# Side-chain swaps in a minibinder against a bacterial nucleotidyltransferase

The target is a bacterial nucleotidyltransferase, or possibly one domain of it: MAAKIPFDIPRDKIVEFCKRNHIRKLSLFGSVLRRDFGPDSDVDLLVEFDPNHIPGLIRLAGMEIELSEIVGRKVDLRTPQDLSRYFRQEVLDSAVVQYAEDGPRRPSTIGSRA

The starting design is an 85-residue minibinder: QFKHFFSYLKSIKNNKKRSKAVKRFAELLLNTDDAFDMNYDEFVRIMEEVDEEENEEERELIRRLYRLFKRFLRFILLRRRRRRQ

This is the structural model for those sequences.
């Protein structure tokens, strides 16, 4: 188990959402991966869009609302450009992938491998 | 709730120590009708202007303003949904 979060995320709804919104990758990061995550914590999601389907800001905010409904918690949707350069690469390296459209090239998913 | 955010934007707009790009971004966000129409590519272009002219501190400020503005947009959208019901 790479990461343990205190709630279930509906994978089928996440996959449907990502496909509908042209998302290439959606990952968990931030406090949800750490022990300081609590019942009132926002869920930080890192999103990477298809460069041919970049949304506007109002649409991006709408995606946050819908994802919050799917996840059952307030979602803060961030892009790599939103991350500070001082820790951007660390976040990208440690984020826990929830959806990725390109399966053949990504590392193996979560599993029972020791 | 957002009165403090808009006061903060005004303080940044009027701060002589801030770069032109940061002040222009604050001004854009103060004109919310124009900001509602801003797409993500325009935000990226503003961020890239800071990269070419400003230090990372100024980029972080723009990122923070953008995150706060996104919270404002979310608040507005939720209010719109309640009115349409």
């Amino acid at each position: 188990m790479a990461a343990k979060i205190p709630f279930d995320i509906p994978r089928d709804k996440i996959v449907e959402f990502c496909k509908r919104n042209h998302i290439r990758k959606l990952s968990l990061f931030g406090s949800v991966l750490r022990r300081d995550f609590g019942p009132d914590s926002d869920v930080d999601l890192l999103v990477e869009f298809d460069p041919n389907h970049i949304p506007g800001l109002i649409r991006l905010a709408g995606m946050e609302i819908e994802l919050s409904e799917i996840v059952g918690r307030k979602v803060d949707l961030r892009t790599p450009q939103d991350l500070s350069r001082y820790f951007r690469q660390e976040v990208l390296d440690s984020a826990v992938v929830q959806y990725a459209e390109d399966g053949p090239r990504r590392p193996s998913t979560i599993g029972s491998r020791a | 709730q957002f009165k403090h955010f808009f006061s903060y934007l005004k303080s940044i707009k009027n701060n002589k120590k801030r770069s032109k790009a940061v002040k222009r971004f604050a001004e854009l966000l103060l004109n919310t009708d124009d900001a509602f129409d801003m797409n993500y590519d325009e935000f990226v272009r503003i961020m890239e202007e800071v990269d070419e002219e400003e230090n990372e501190e100024e980029r972080e400020l723009i990122r923070r303003l953008y995150r706060l503005f996104k919270r404002f947009l979310r608040f507005i959208l939720l209010r719109r949904r309640r009115r349409r019901q």

The target site has a hydrophobic patch (L57, I58, L60, A61, I65), the acidic E64 and E69, and a largely polar stretch from R78 to R88. Binder helix 5 runs across these, while binder M38 and Y40 make backbone hydrogen bonds with target L57 and P55. All structures and outcomes here are model predictions, and none was measured in an experiment. Each design is compared with the template, the best design so far, on which its swaps are made.

1. With S7→R in helix 1 and R63→F in helix 5, predicted affinity is about the same. Binder position 7 has no stable target contact either way. F63 lies against target R78 and D82 and removes a positive charge near target R88, but the pair brings no net benefit and is not kept.

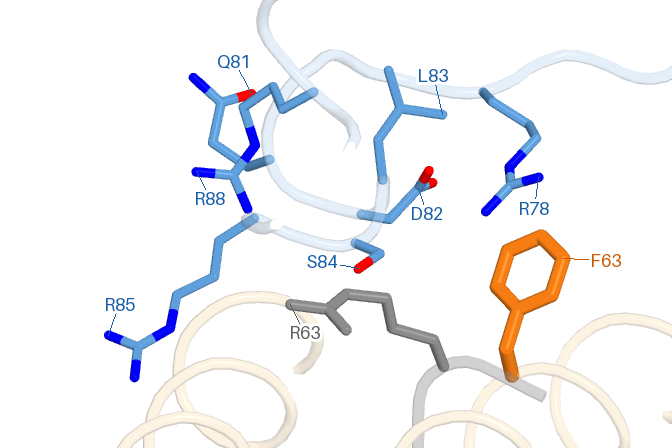
R63→F, with the old side chain in gray, the new in orange, and target residues including R78, D82 and R88 in blue. In every panel, a dashed line is a polar contact in that particular model; the text follows the consensus of the predictions, so the two can differ.

2. L77→I and L78→F, both in helix 5, leave computed binding essentially level. Isoleucine covers target I58, A61 and I65 as leucine did, while F78 gives up its predecessor's contact with target I65. The template stays.

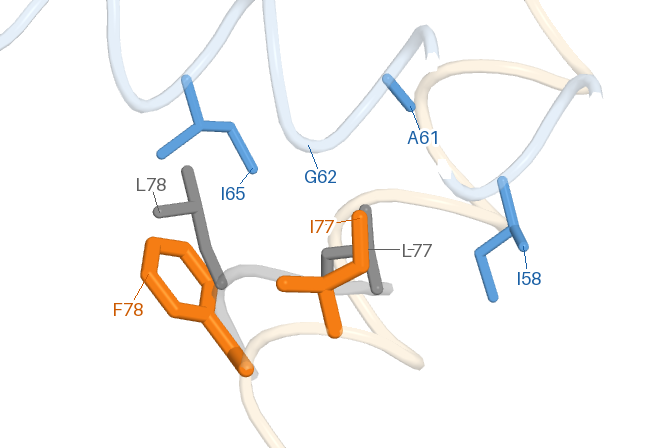
L77→I and L78→F beside target I58, A61 and I65.

3. R74→F in helix 5 is predicted to diminish binding greatly. The arginine rests on target I65, and with phenylalanine the binder cannot be placed reliably. A rigid ring may suit this edge of the patch less than a flexible, charged chain.

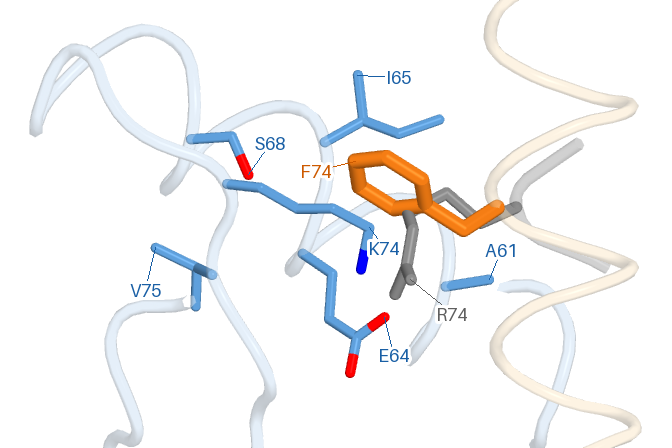
R74→F near target E64, I65, S68 and K74.

4. Predicted affinity is lower with L77→M. The leucine fits against target I58, A61 and I65, whereas the variant has no dependable placement. Methionine is also hydrophobic, so shape may matter, but the contacts do not settle the cause.

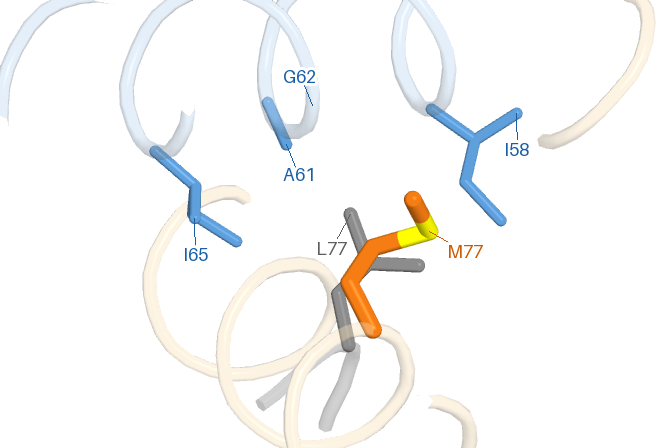
L77→M facing target I58, A61, G62 and I65.

5. With L78→F alone, computed binding goes down. The leucine touches target I65, and replacing it leaves the binder's position uncertain. The same swap is tolerated alongside L77→I in design 2, so its cost seems to depend on its neighbor.

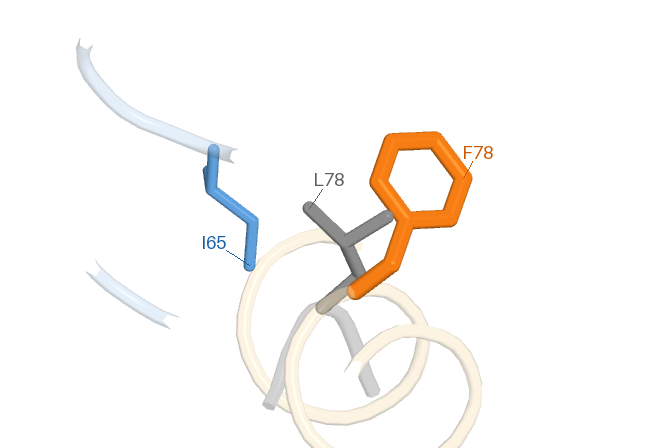
L78→F next to target I65.

6. K70→E in helix 5 makes predicted affinity far lower. The lysine lies along target L60, forms salt bridges with target E64 and D76, and hydrogen-bonds to the backbone of target L77. No trustworthy arrangement emerges with glutamate, which those two acids probably repel.

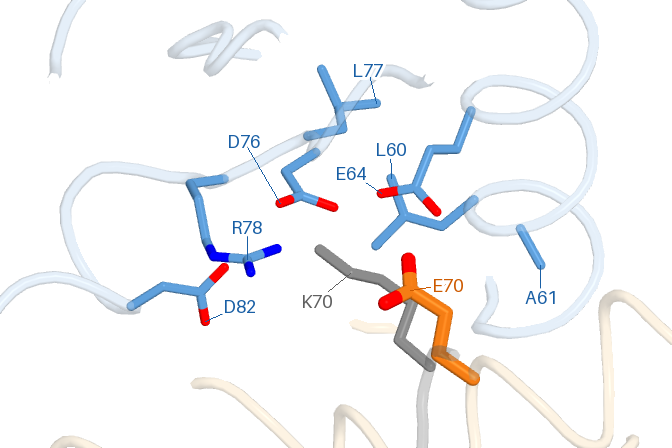
K70→E among target L60, E64, D76 and L77.

7. F36→E in helix 3 and V44→N in helix 4 are predicted to boost binding. F36 only grazes target I58, whereas E36 makes backbone-to-backbone hydrogen bonds with target L57 and I58. N44 meets target Q81, where valine had no lasting contact. Better backbone seating and a polar partner for the glutamine could each help, though their shares are unknown. This becomes the template.

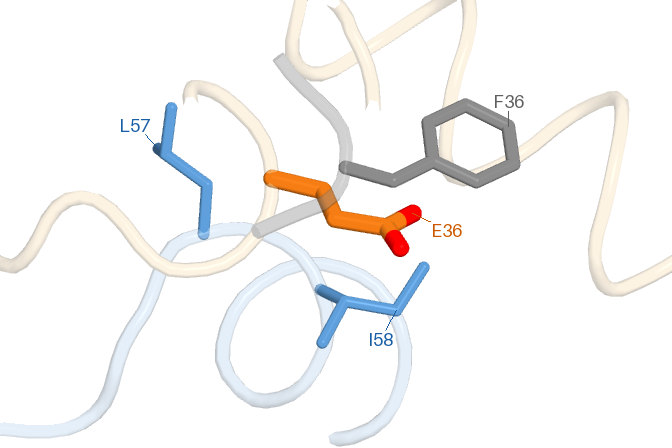
F36→E beside target L57 and I58.

8. With N39→P, Y40→V, K70→M and L78→E, computed binding goes up. Binder P39, in the loop before helix 4, still touches target I54, and E78 still touches target I65. V40 trades tyrosine's hydrogen bonds to target T79 and Q81 for a backbone bond to P55 and contact with L57. M70 gives up lysine's salt bridges and settles against target L57, L60 and A61. Hydrophobic packing thus seems a workable substitute for positive charge at position 70, although no single swap can take the credit. All four enter the template.

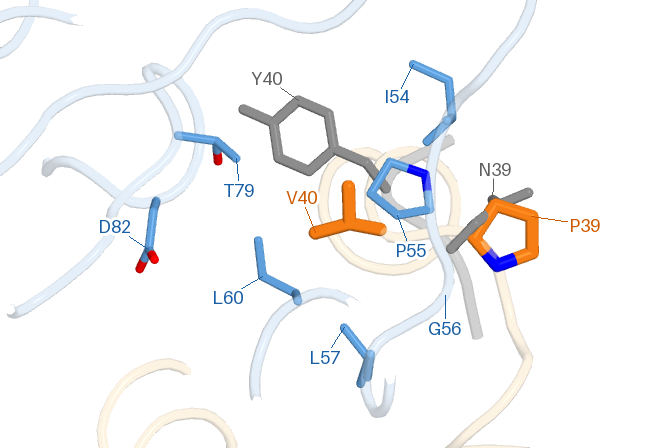
Y40→V and N39→P near target I54, P55, L57 and T79.

9. P39→W and V40→M are predicted to diminish binding. Binder position 39 shifts from target I54 to L57. M40 reaches target I54, L57, L60 and T79 but loses the backbone bond to P55, and binder E36 loses its bond to target I58. The extra bulk may push the backbones out of alignment.

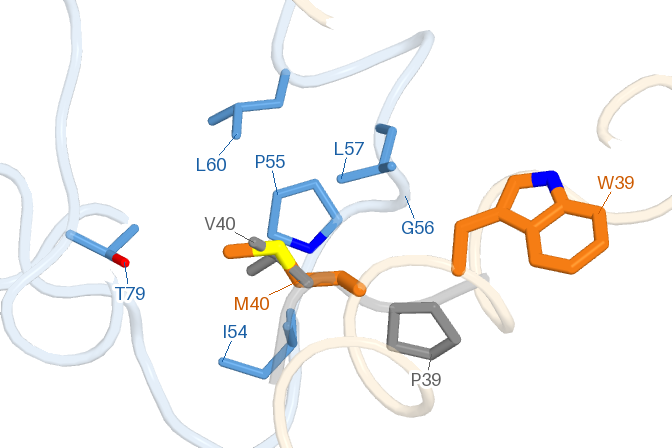
V40→M and P39→W with target I54, P55, L57 and L60.

10. Computed binding goes down sharply with D41→P and D51→T in helix 4. P41 still touches target I54, but T51 loses aspartate's hydrogen bond and packing with target R85 and its salt bridge to R88. That loss could be responsible, as could proline's constraint on the backbone.

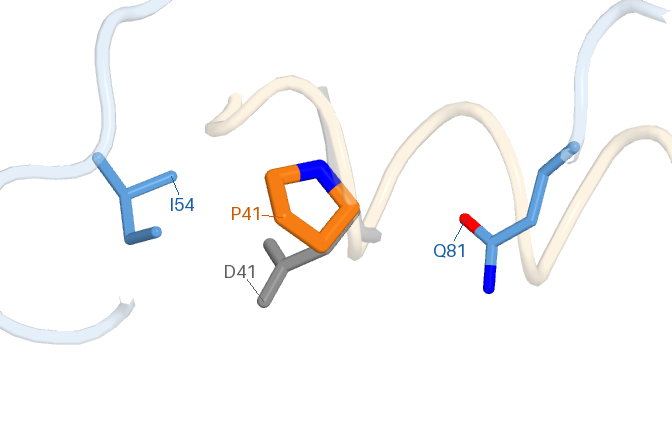
D41→P near target I54 and Q81.

11. R63→F, now alone, leaves predicted affinity about where it was. Arginine's hydrogen bonds to the backbone of target Q81 and D82 give way to ring packing against D82. Relief of repulsion from target R88 may offset the lost bonds. The template is unchanged.

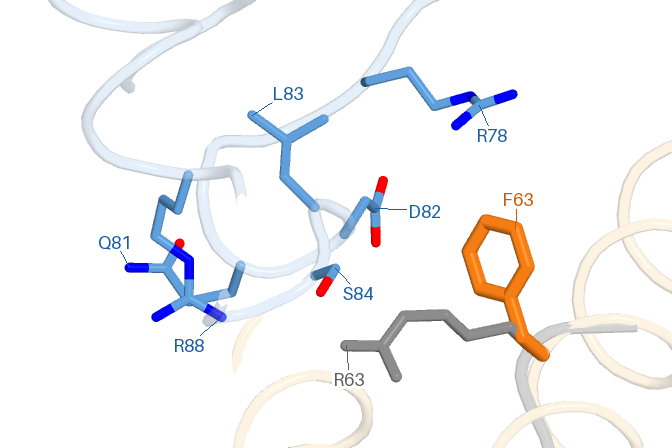
R63→F beside target Q81, D82 and R88.

12. Predicted affinity is far lower with A35→G, E36→A, D51→N and Y66→E. In helix 3, G35 and A36 lack stable target contacts, so position 36's backbone bonds disappear. N51 lets go of target R85 and R88. In helix 5, a ring lying on target L57 and D82 becomes a negative charge beside that aspartate. Any of these could contribute.

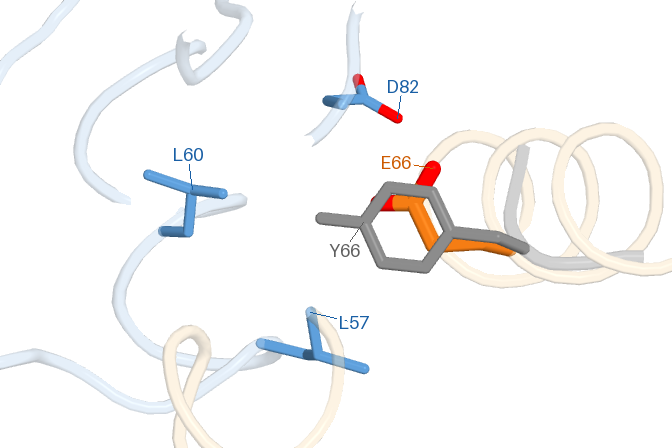
Y66→E facing target L57, L60 and D82.

13. R63→Y makes little difference to computed binding. Tyrosine hydrogen-bonds to target R78 and rests against D82, in place of arginine's bonds to the target backbone. The exchange appears even, and the template keeps R63.

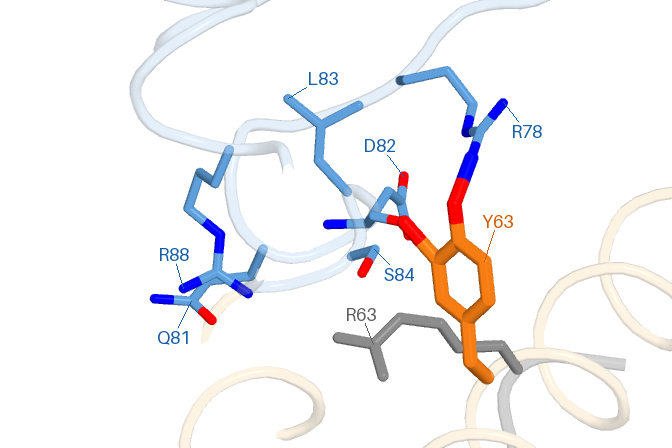
R63→Y among target R78, Q81, D82 and R88.

14. E48→D, R59→Y, Y66→I and R67→L are predicted to diminish binding severely. In helix 4, the shorter D48 loses the salt bridge to target R88. In helix 5, Y59 exchanges target Y86 for Q81, R85 and R88, and L67 meets target R78 and D82. I66 loses target L57 and only brushes D82. As in design 12, removing binder Y66 is a plausible but unisolated cause.

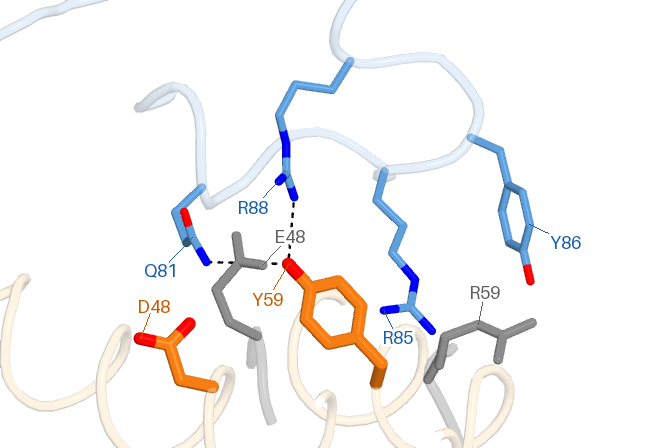
R59→Y and E48→D near target Q81, R85, Y86 and R88.

15. With D41→S, D51→E, E53→I and R63→F, computed binding goes down steeply. Binder S41 retains target I54, position 53 stays out of contact, and F63 lies along target D82, L83 and S84. E51 even forms salt bridges with both target R85 and R88. These contacts do not explain the drop.

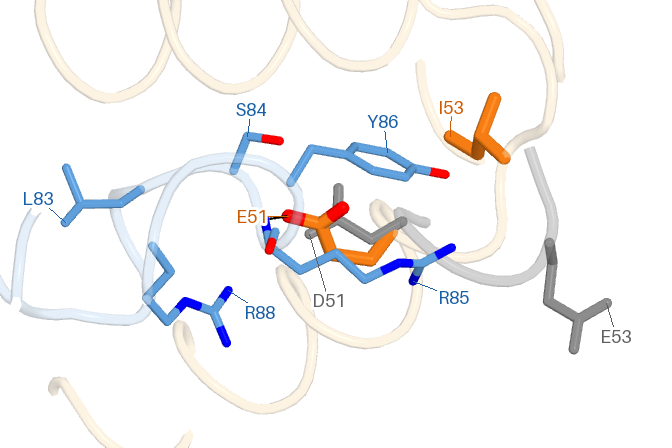
D51→E and E53→I with target S84, R85 and R88.

16. D41→S, L73→P, L77→Q and R81→F make predicted affinity much lower. In the template, the two leucines together cover target L57, I58, A61 and I65, and binder R81 pairs with target E69. The variant cannot be positioned with confidence. Proline probably disrupts helix 5, though the other swaps may add to the damage.

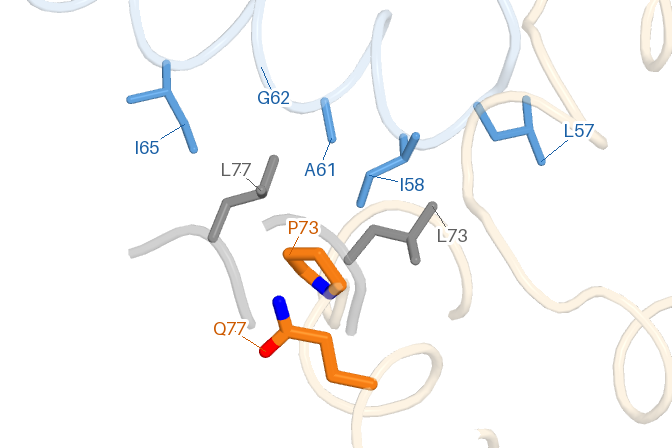
L77→Q and L73→P, laid onto the template's pose, near target L57, I58, A61 and I65.

17. Computed binding holds roughly steady with E36→L and L77→Q. L36 keeps the backbone bonds to target L57 and I58, suggesting that they do not need glutamate's charge. Q77 preserves leucine's contacts, also touches target G62, and hydrogen-bonds to the backbone of target I58. Neither swap is carried forward.

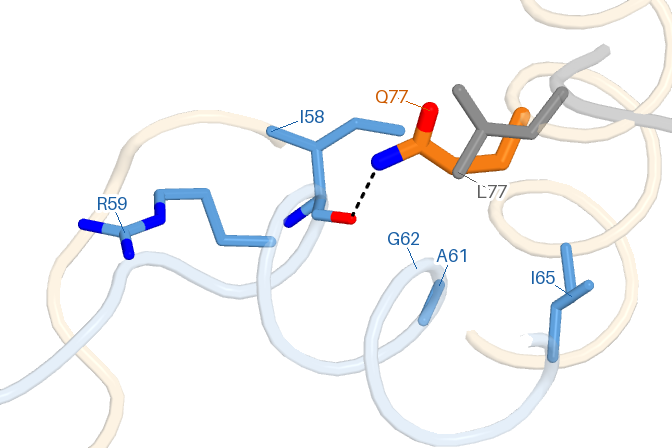
L77→Q against target I58, A61, G62 and I65.

18. Predicted affinity is higher with E48→Q in helix 4. Glutamate lies against target Q81 and forms a salt bridge with R88, while glutamine merely skims Q81. The gain belongs to this one swap, although its contacts offer no clear reason for it. This becomes the template.

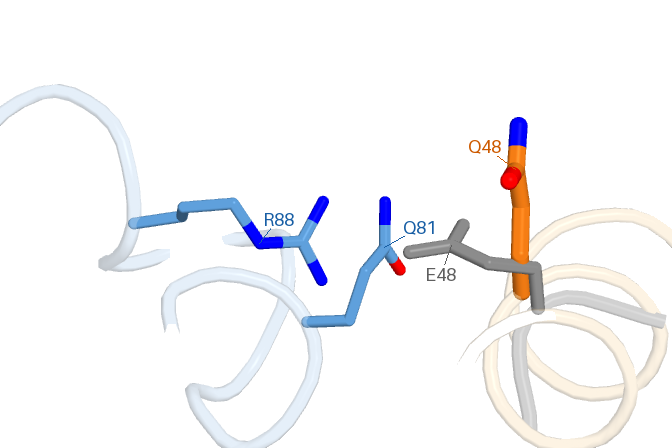
E48→Q beside target Q81 and R88.

Design 18 is the best overall, with far higher predicted affinity than the start and a confidently modelled interface. It carries F36→E, N39→P, Y40→V, V44→N, E48→Q, K70→M and L78→E: QFKHFFSYLKSIKNNKKRSKAVKRFAELLLNTDDAEDMPVDEFNRIMQEVDEEENEEERELIRRLYRLFMRFLRFILERRRRRRQ

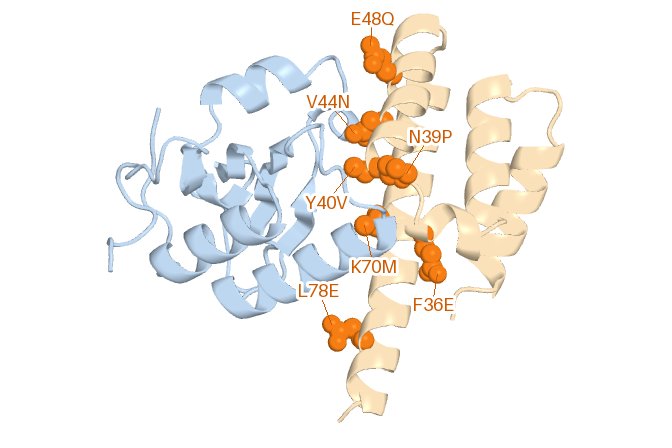
The final complex, with the target in pale blue, the binder in pale orange, and side chains that differ from the start as orange spheres.

The predictions favor a binder whose backbone at positions 36, 38 and 40 hydrogen-bonds to target P55, L57 and I58. Glutamate or leucine serves at binder position 36, and compact P39 and V40 do better than a bulky pair. The target's hydrophobic patch is covered by binder F43, Y66, F69, M70, L73 and L77, with isoleucine or glutamine at 77 tolerated in some combinations.

Around that core, the predictions favor polar side chains: binder N44 by target T79 and Q81, neutral glutamine at binder position 48, binder D51 by target R85 and R88, and binder R74 and R81 by target E64 and E69. Binder position 63 accepts arginine, phenylalanine or tyrosine.

On the binder, the predictions argue against glutamate at 70, phenylalanine at 74, methionine at 77 and L78→F on its own. Less directly, because those swaps came in groups, they discourage proline in helices 4 and 5 and replacement of D51 or Y66. Extra contacts or salt bridges alone do not ensure higher predicted affinity.